A nanobody against the N-terminal Ras-GEF domain-containing protein of Percomorphaceae

The target is the N-terminal Ras-GEF domain-containing protein from Percomorphaceae, possibly a single domain of it.

Target sequence: TMGSSTLGKAASLDALLVECIHAFDDNGDLHANLLPRTLLLMHRWYVTSTELAGKLLMIYPIWQNKNSCRMTRFWIVTFPAEFNLDLGLIQITEEFREVAAQLGCEEHFKLIDISAM

Starting nanobody, numbered sequentially along the chain: EVQLVESGGGLVQPGGSLRLSCAASGRTSSILNMAWFRQAPGQEREFVAGISVKRGITLYADSVRGRFTNSRDNSKNTLYLQMNSLRAEDTAVYYCAAGVLRPGSSSGPGRLYFYWGQGTLVTVSS

Predicted structure:
């Protein structure tokens, strides 16, 4: 089978990120899926936070996938200290918000708001 | 109003290499991302590799990871796909795509347009 051992050994960070994005259902619920939290806890061993957020920003317009906004919101809520301390992450998150604003997507714009932190 | 022209496809033996190019013209300053997709006969079009224009951040399908490299020459508005260690399953028409943001105005919200090239055929066969 093509189960978790193949995914765990051969899967790239990119593939795991895409799985995280698909873990959110139509209402934005994770239903106890632990993969998004796990990826966010461990990602710094593999990539910078700026790089991870940049991949989320790239996914958003290419696939017009609102779950990249939901993943970003989950990150902001779950690990807020990064969004106060990591200048690169702050800058690219603001870039993400600007793209959402230019598209007129107020729901997405509000999801990725770090200004109150 | 963005035009994309792919080139560089051809016939190559398994294990060989090819480099695809995608030249973008028109209103290229609004391109956010560029990507390669491919479509084999009887299959749905699948994502291969993407790159963000501003930051150069990349994303790859697992099937091509480690073998394909996506890069962009911003001065020429040209996207490249270096394909190494080619396999028979890489045989497909390869399409360049660009995500273009048209900003909003008083007459309406902004829009995201997705432009496609016409494709270039890559055949990997012994």
């Amino acid at each position: 089978t093509m189960g978790s051992s193949t995914l765990g050994k051969a899967a790239s960070l990119d593939a795991l990120l895409v799985e995280c994005i698909h873990a959110f259902d139509d209402n934005g619920d994770l239903h106890a899926n632990l993969l998004p939290r796990t990826l966010l806890l461990m990602h710094r061993w593999y990539v910078t936070s700026t790089e991870l957020a940049g991949k989320l920003l790239m996914i958003y317009p290419i696939w017009q996938n609102k779950n990249s906004c939901r993943m970003t919101r989950f990150w902001i809520v779950t690990f807020p200290a990064e969004f106060n301390l990591d200048l690169g992450l702050i800058q690219i998150t603001e870039e993400f918000r600007e793209v959402a604003a230019q598209l007129g997507c107020e729901e997405h714009f509000k999801l990725i708001d770090i200004s109150a932190m | 109003e963005v035009q994309l022209v792919e080139s560089g496809g051809g016939l190559v033996q398994p294990g060989g290499s090819l480099r695809l190019s995608c030249a973008a013209s028109g209103r290229t300053s609004s391109i956010l991302n560029m990507a390669w997709f491919r479509q084999a006969p009887g299959q749905e079009r699948e994502f291969v590799a993407g790159i963000s224009v501003k930051r150069g951040i990349t994303l790859y399908a697992d099937s091509v990871r480690g073998r394909f490299t996506n890069s962009r020459d911003n001065s020429k508005n040209t996207l490249y796909l270096q394909m190494n260690s080619l396999r028979a399953e890489d045989t497909a028409v390869y399409y360049c795509a660009a995500g273009v943001l048209r900003p909003g105005s008083s007459s309406g919200p902004g829009r995201l347009y997705f432009y496609w090239g016409q494709g270039t055929l890559v055949t990997v066969s012994s």

All structures and effects on binding described here come from a prediction model, not from experiment.

The first variant carries G50R in the nanobody's CDR2 and L101Q in CDR3, and by the model it is far less likely to bind. In the parent sequence, Gly50 lies just within reach of target Met58, while Leu101 rests against target Gln102 and Leu103. The variant cannot be placed reliably on the target. Arginine may crowd the methionine, or glutamine may weaken a nonpolar contact. Neither mutation is kept.

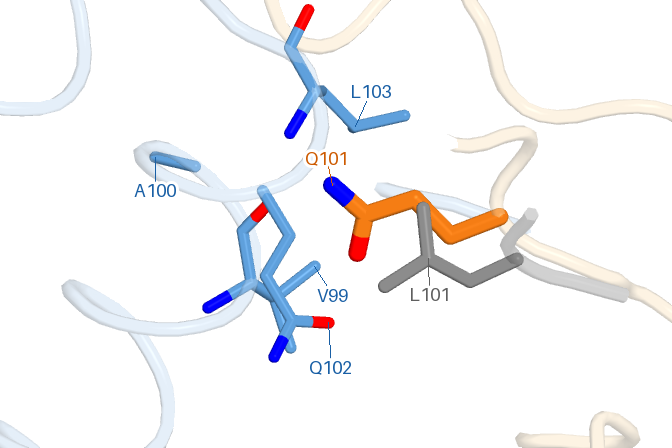
L101Q, overlaid on the parent pose near target Val99, Gln102 and Leu103, with the old side chain gray, the new one orange and target residues blue. Each close-up shows one of several predicted models, with close polar atoms joined by dashes; some don't hold up in repeat predictions, and the text doesn't count them.

G108F and R111Y, both in CDR3, make binding more likely in the model. Position 108 has no stable contact before or after, and Tyr111 only grazes target Leu103, as arginine does. Elsewhere, binder Leu101 gains target Val99 and binder Asn33 loses target Met58. These contacts do not clearly explain the gain. Both mutations enter the parent sequence.

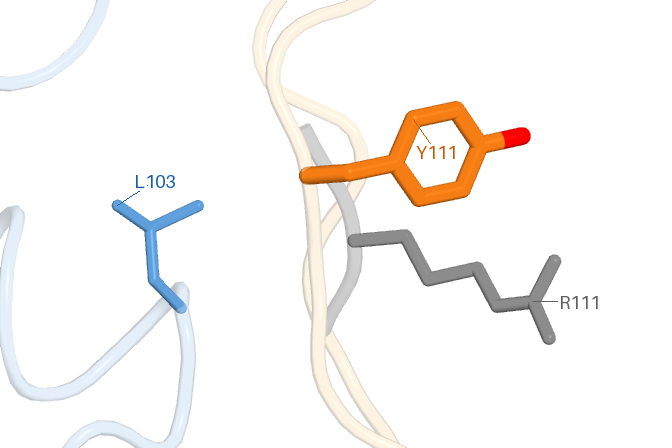
R111Y beside target Leu103.

With R55Y in CDR2 and Y111K in CDR3, the nanobody is predicted to be less likely to bind. Arg55 lies against target Ile92 and forms a salt bridge with target Glu95. Tyrosine reaches both, but offers a neutral hydrogen bond in place of the charge pair. Lys111 stays marginal, and binder Gly104 gains a backbone hydrogen bond to target Gln102. The lost salt bridge is a plausible cause, though removing Tyr111 may also matter. The parent sequence stands.

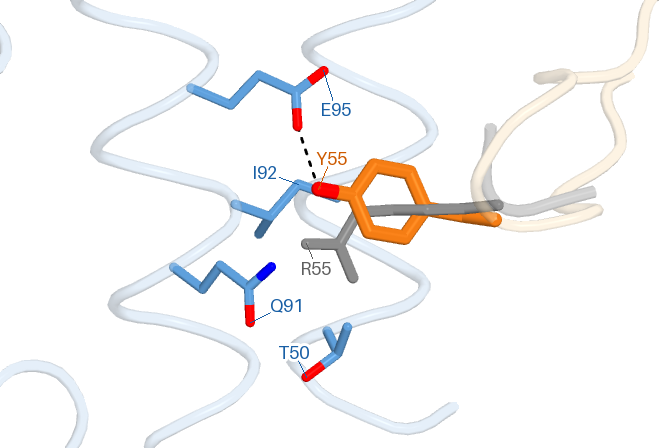
R55Y with target Gln91, Ile92 and Glu95.

The CDR2 pair G50I and K54R lowers the modelled likelihood of binding and is dropped. Ile50 meets target Met58 and Ile62 more fully than glycine can, but binder Phe47 and Leu59 lose target Trp63, and binder Asp62 loses target Ala15. Arg54 touches target Glu95 without the salt bridge that lysine makes. Bulk at position 50 may displace its neighbours, and the missing charge pair may add to the cost.

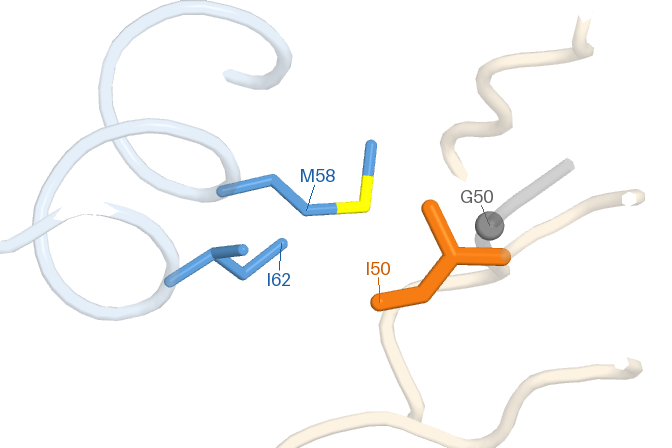
G50I next to target Met58 and Ile62.

N33R in CDR1 and L101R in CDR3 leave the nanobody far less likely to bind, by the model, with no dependable pose. Asn33 normally sits against target Ile62, and Leu101 against target Val99, Gln102 and Leu103. These largely nonpolar surfaces probably accommodate a long, charged side chain poorly, although either mutation could be responsible. Both are discarded.

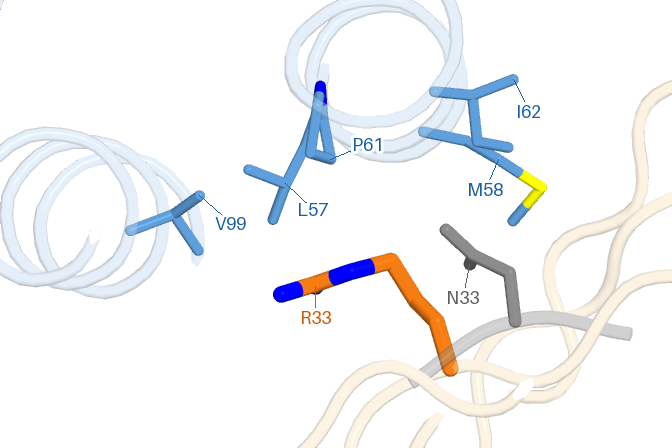
N33R among target Met58, Pro61 and Ile62.

S107R, alone in CDR3, raises the predicted likelihood of binding and joins the parent sequence. Neither serine nor arginine holds a lasting contact with the target, and the one new interaction is a hydrogen bond from framework Arg65 to target Ser12. The gain belongs to this mutation, but its mechanism is unclear.

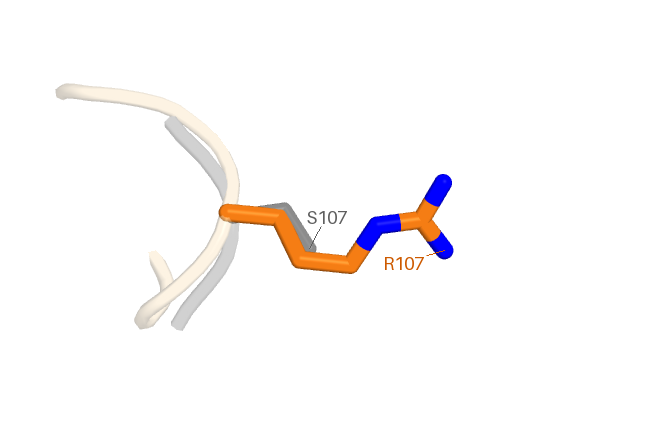
S107R, with no target residue near enough to draw.

The next variant combines R55K in CDR2 with P103F in CDR3, and the model finds it much less likely to bind. Arg55 engages target Ile92 and Glu95, whereas Pro103 only brushes target Gln102, and the variant has no trustworthy pose. Lysine keeps the charge but lacks arginine's reach and broad hydrogen-bonding group, while losing proline may reshape the loop. The causes cannot be separated, and the parent sequence is retained.

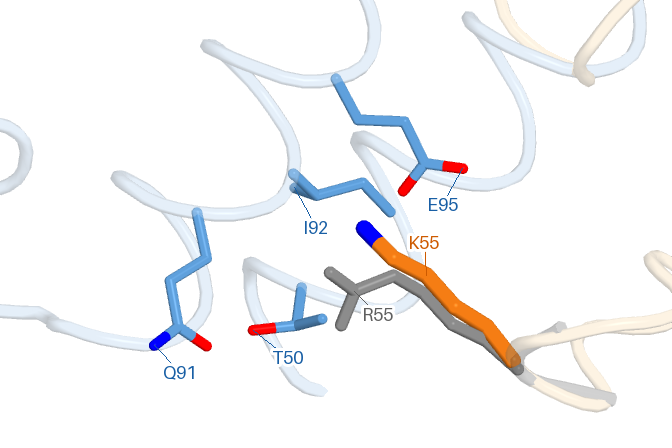
R55K, overlaid on the parent pose near target Ile92 and Glu95.

L59N in CDR2 and L112Q in CDR3 sharply reduce the computed chance of binding and are set aside. Leu59 nestles among target Asp14, Lys55, Met58, Ile59 and Trp63, and Leu112 covers target Pro61 and Ile62. No reliable complex emerges with the two amides, presumably because polar groups are costly to bury against these mostly hydrophobic patches.

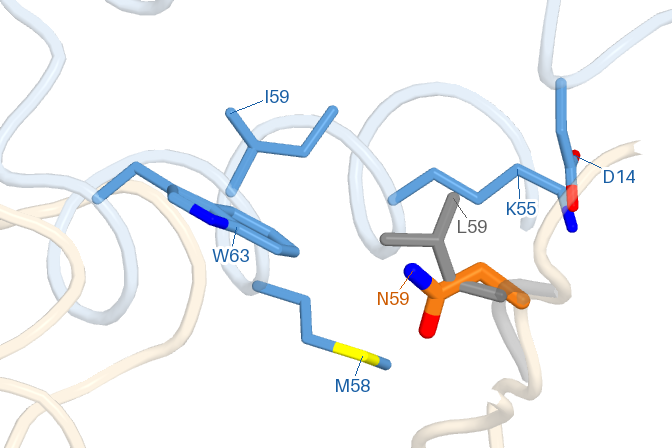
L59N, overlaid on the parent pose among target Met58, Ile59 and Trp63.

G110D in CDR3 is enough by itself to make binding far less likely in the model. Gly110 shares a main-chain hydrogen bond with target Leu103, and with aspartate the nanobody finds no convincing position. A carboxylate may be unwelcome so near the target backbone, or may distort the loop. Glycine stays.

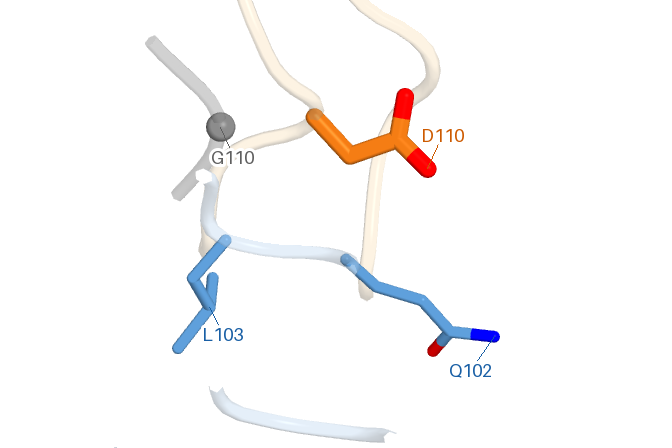
G110D beside target Gln102 and Leu103.

S52Y and R55S, both in CDR2, give a variant that the model judges far less likely to bind. Ser52 makes only glancing contact with target Met58, and the placement of the variant is too uncertain to show what tyrosine does. Serine at 55 cannot reproduce arginine's salt bridge to target Glu95, a suspected cause given the other losses involving Arg55. The pair is not adopted.

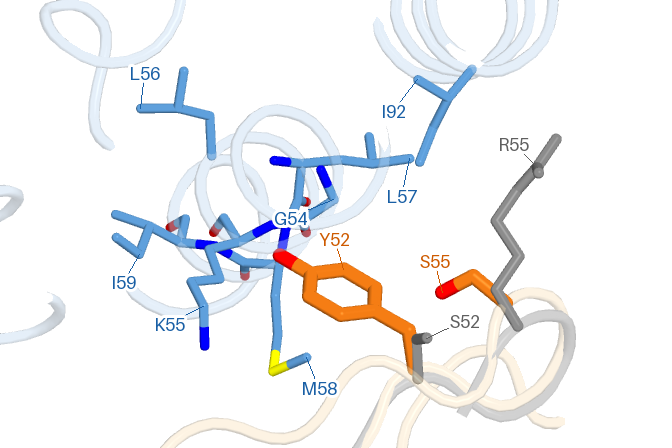
S52Y and R55S, overlaid on the parent pose near target Leu57, Met58 and Ile92.

Introducing I51N and L59K into CDR2 makes predicted binding much less likely, and the parent sequence is unchanged. Ile51 scarcely reaches target Met58, so its replacement may act through the nanobody's own fold. Lys59 would bring a charge into the leucine's largely nonpolar site, close to target Lys55. Without a credible pose, both explanations remain inferences.

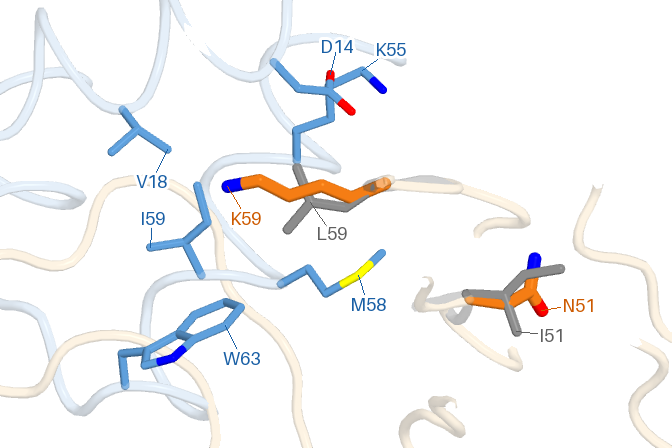
L59K and I51N, overlaid on the parent pose near target Lys55, Met58 and Trp63.

S52Y returns with G99V in CDR3, and by the model this variant is more likely to bind. Unlike serine, Tyr52 lies against target Leu57 and Ile92 and hydrogen-bonds to Glu95, using both ring and hydroxyl. Val99 lightly touches target Pro61 and Ile62, where glycine has no stable contact. Binder Leu32 gains target Pro61 and Val99, and binder Asn33 regains target Met58. CDR3 gives up main-chain bonds from Gly104 to target Gln102 and from Gly110 to target Leu103, along with the contact of Leu112 with target Ile62. Tyrosine plausibly contributes, which points toward R55S in the earlier pairing, but G99V may share the credit. Both mutations pass into the parent sequence.

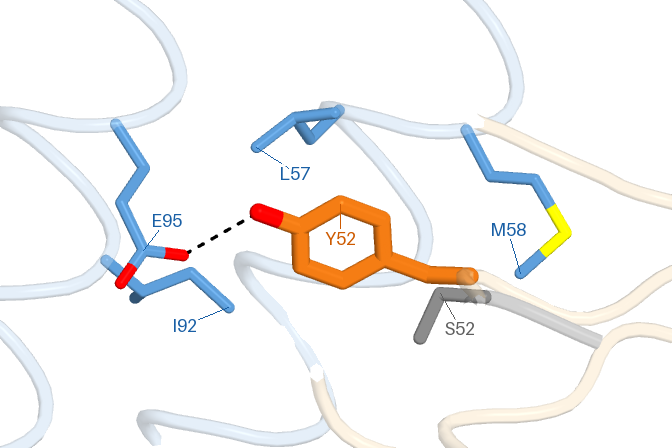
S52Y with target Leu57, Met58, Ile92 and Glu95.

P109I and G110Y in CDR3 leave the modelled likelihood of binding about the same and are not kept. Ile109, like proline, skims target Gln102, Leu103 and Gly104. Tyr110 preserves the main-chain bond that Gly110 now makes with target Gln102, and also leans on that residue. Glycine is thus dispensable in this setting, which suggests that the trouble with aspartate lies in its chemistry more than its size.

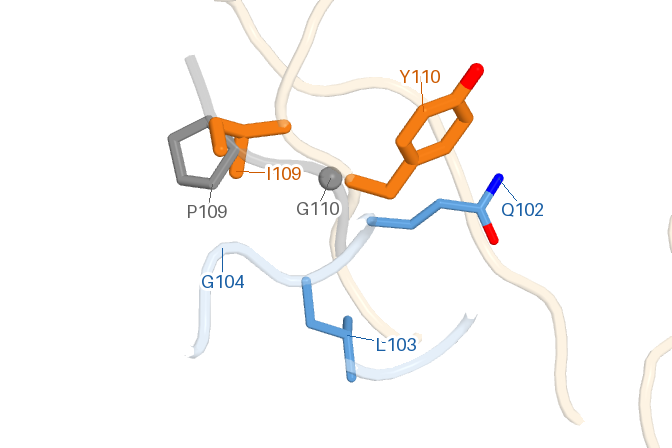
G110Y and P109I beside target Gln102, Leu103 and Gly104.

With L112H and F114W in CDR3, the nanobody is about as likely to bind as before, by the model. His112 keeps leucine's contacts with target Pro61, Gln64 and Leu103 and adds a hydrogen bond to the Pro61 backbone. Trp114 covers target Pro61 as well as Ile62. Other contacts shift both ways, and losses such as binder Asn33 with target Ile62 and binder Leu59 with target Ile59 may offset the gains. The parent sequence is retained.

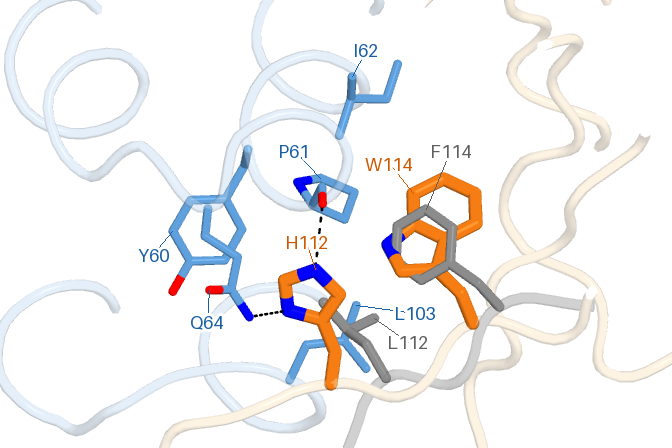
L112H and F114W near target Pro61, Ile62, Gln64 and Leu103.

G104M in CDR3 makes no appreciable difference to the predicted chance of binding and is left out. Where glycine only grazes target Gln102, methionine rests against target Gln102, Leu103 and Gly104 and forms a main-chain bond with Gln102. Binder Gly110 loses its own bond to that residue, so one interaction seems to replace another.

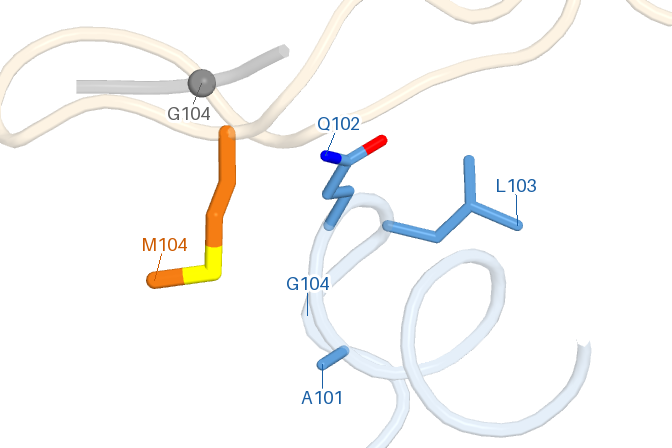
G104M alongside target Gln102, Leu103 and Gly104.

Y52H and I57V in CDR2 render the nanobody far less likely to bind, according to the model, and neither is kept. His52 retains target Leu57 but loses Ile92 and the hydrogen bond to Glu95. Val57 still meets target Glu51 and Gly54 and adds Lys55. Binder Leu32 parts from target Pro61 and Val99, and binder Lys54 sits less snugly against target Glu95. Histidine's shorter reach is the likelier cause, although it is not tested alone.

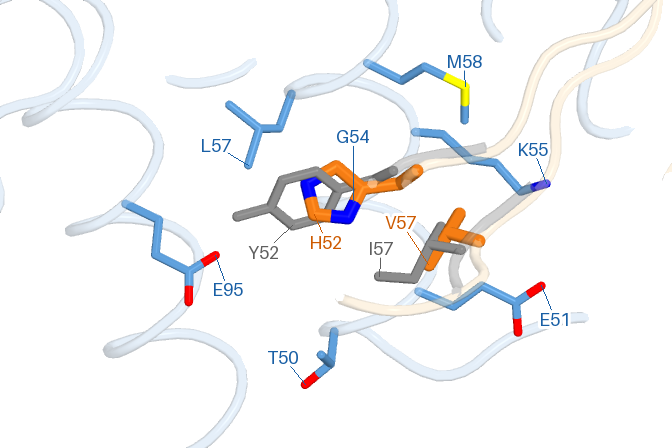
I57V and Y52H with target Glu51, Gly54, Leu57 and Glu95.

The best design carries S52Y, G99V, S107R, G108F and R111Y. By the model it is far more likely to bind than the starting nanobody, and its interface is predicted with confidence.

Its sequence: EVQLVESGGGLVQPGGSLRLSCAASGRTSSILNMAWFRQAPGQEREFVAGIYVKRGITLYADSVRGRFTNSRDNSKNTLYLQMNSLRAEDTAVYYCAAVVLRPGSSRFPGYLYFYWGQGTLVTVSS

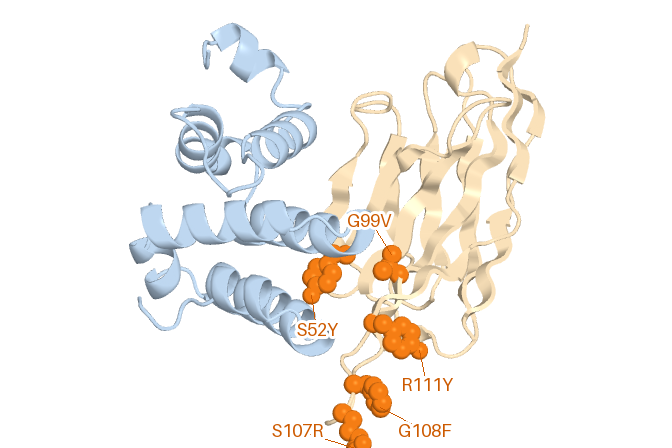
The whole complex, with the target pale blue, the nanobody pale orange and side chains that differ from the start as orange spheres.

The predictions favor a binder whose CDR2 surrounds target Glu95 with Tyr52, Lys54 and Arg55, the tyrosine and arginine also covering target Ile92. They favor hydrophobic side chains at binder position 59, against target Met58, Ile59 and Trp63, and at 101, against target Val99 and Leu103. Binder Leu32, Asn33, Leu112 and Phe114 cover the patch around target Pro61 and Ile62, where His112 and Trp114 together are tolerated. Arg107 and the Phe108 and Tyr111 pair are favored despite little direct contact, whereas extra CDR3 contacts near target Gln102 bring no clear benefit. Aspartate at binder position 110 is best avoided. On the weaker evidence of paired mutations, so are bulk at 50, replacement of Arg55 or Tyr52, and polar or charged residues at 59 and 101.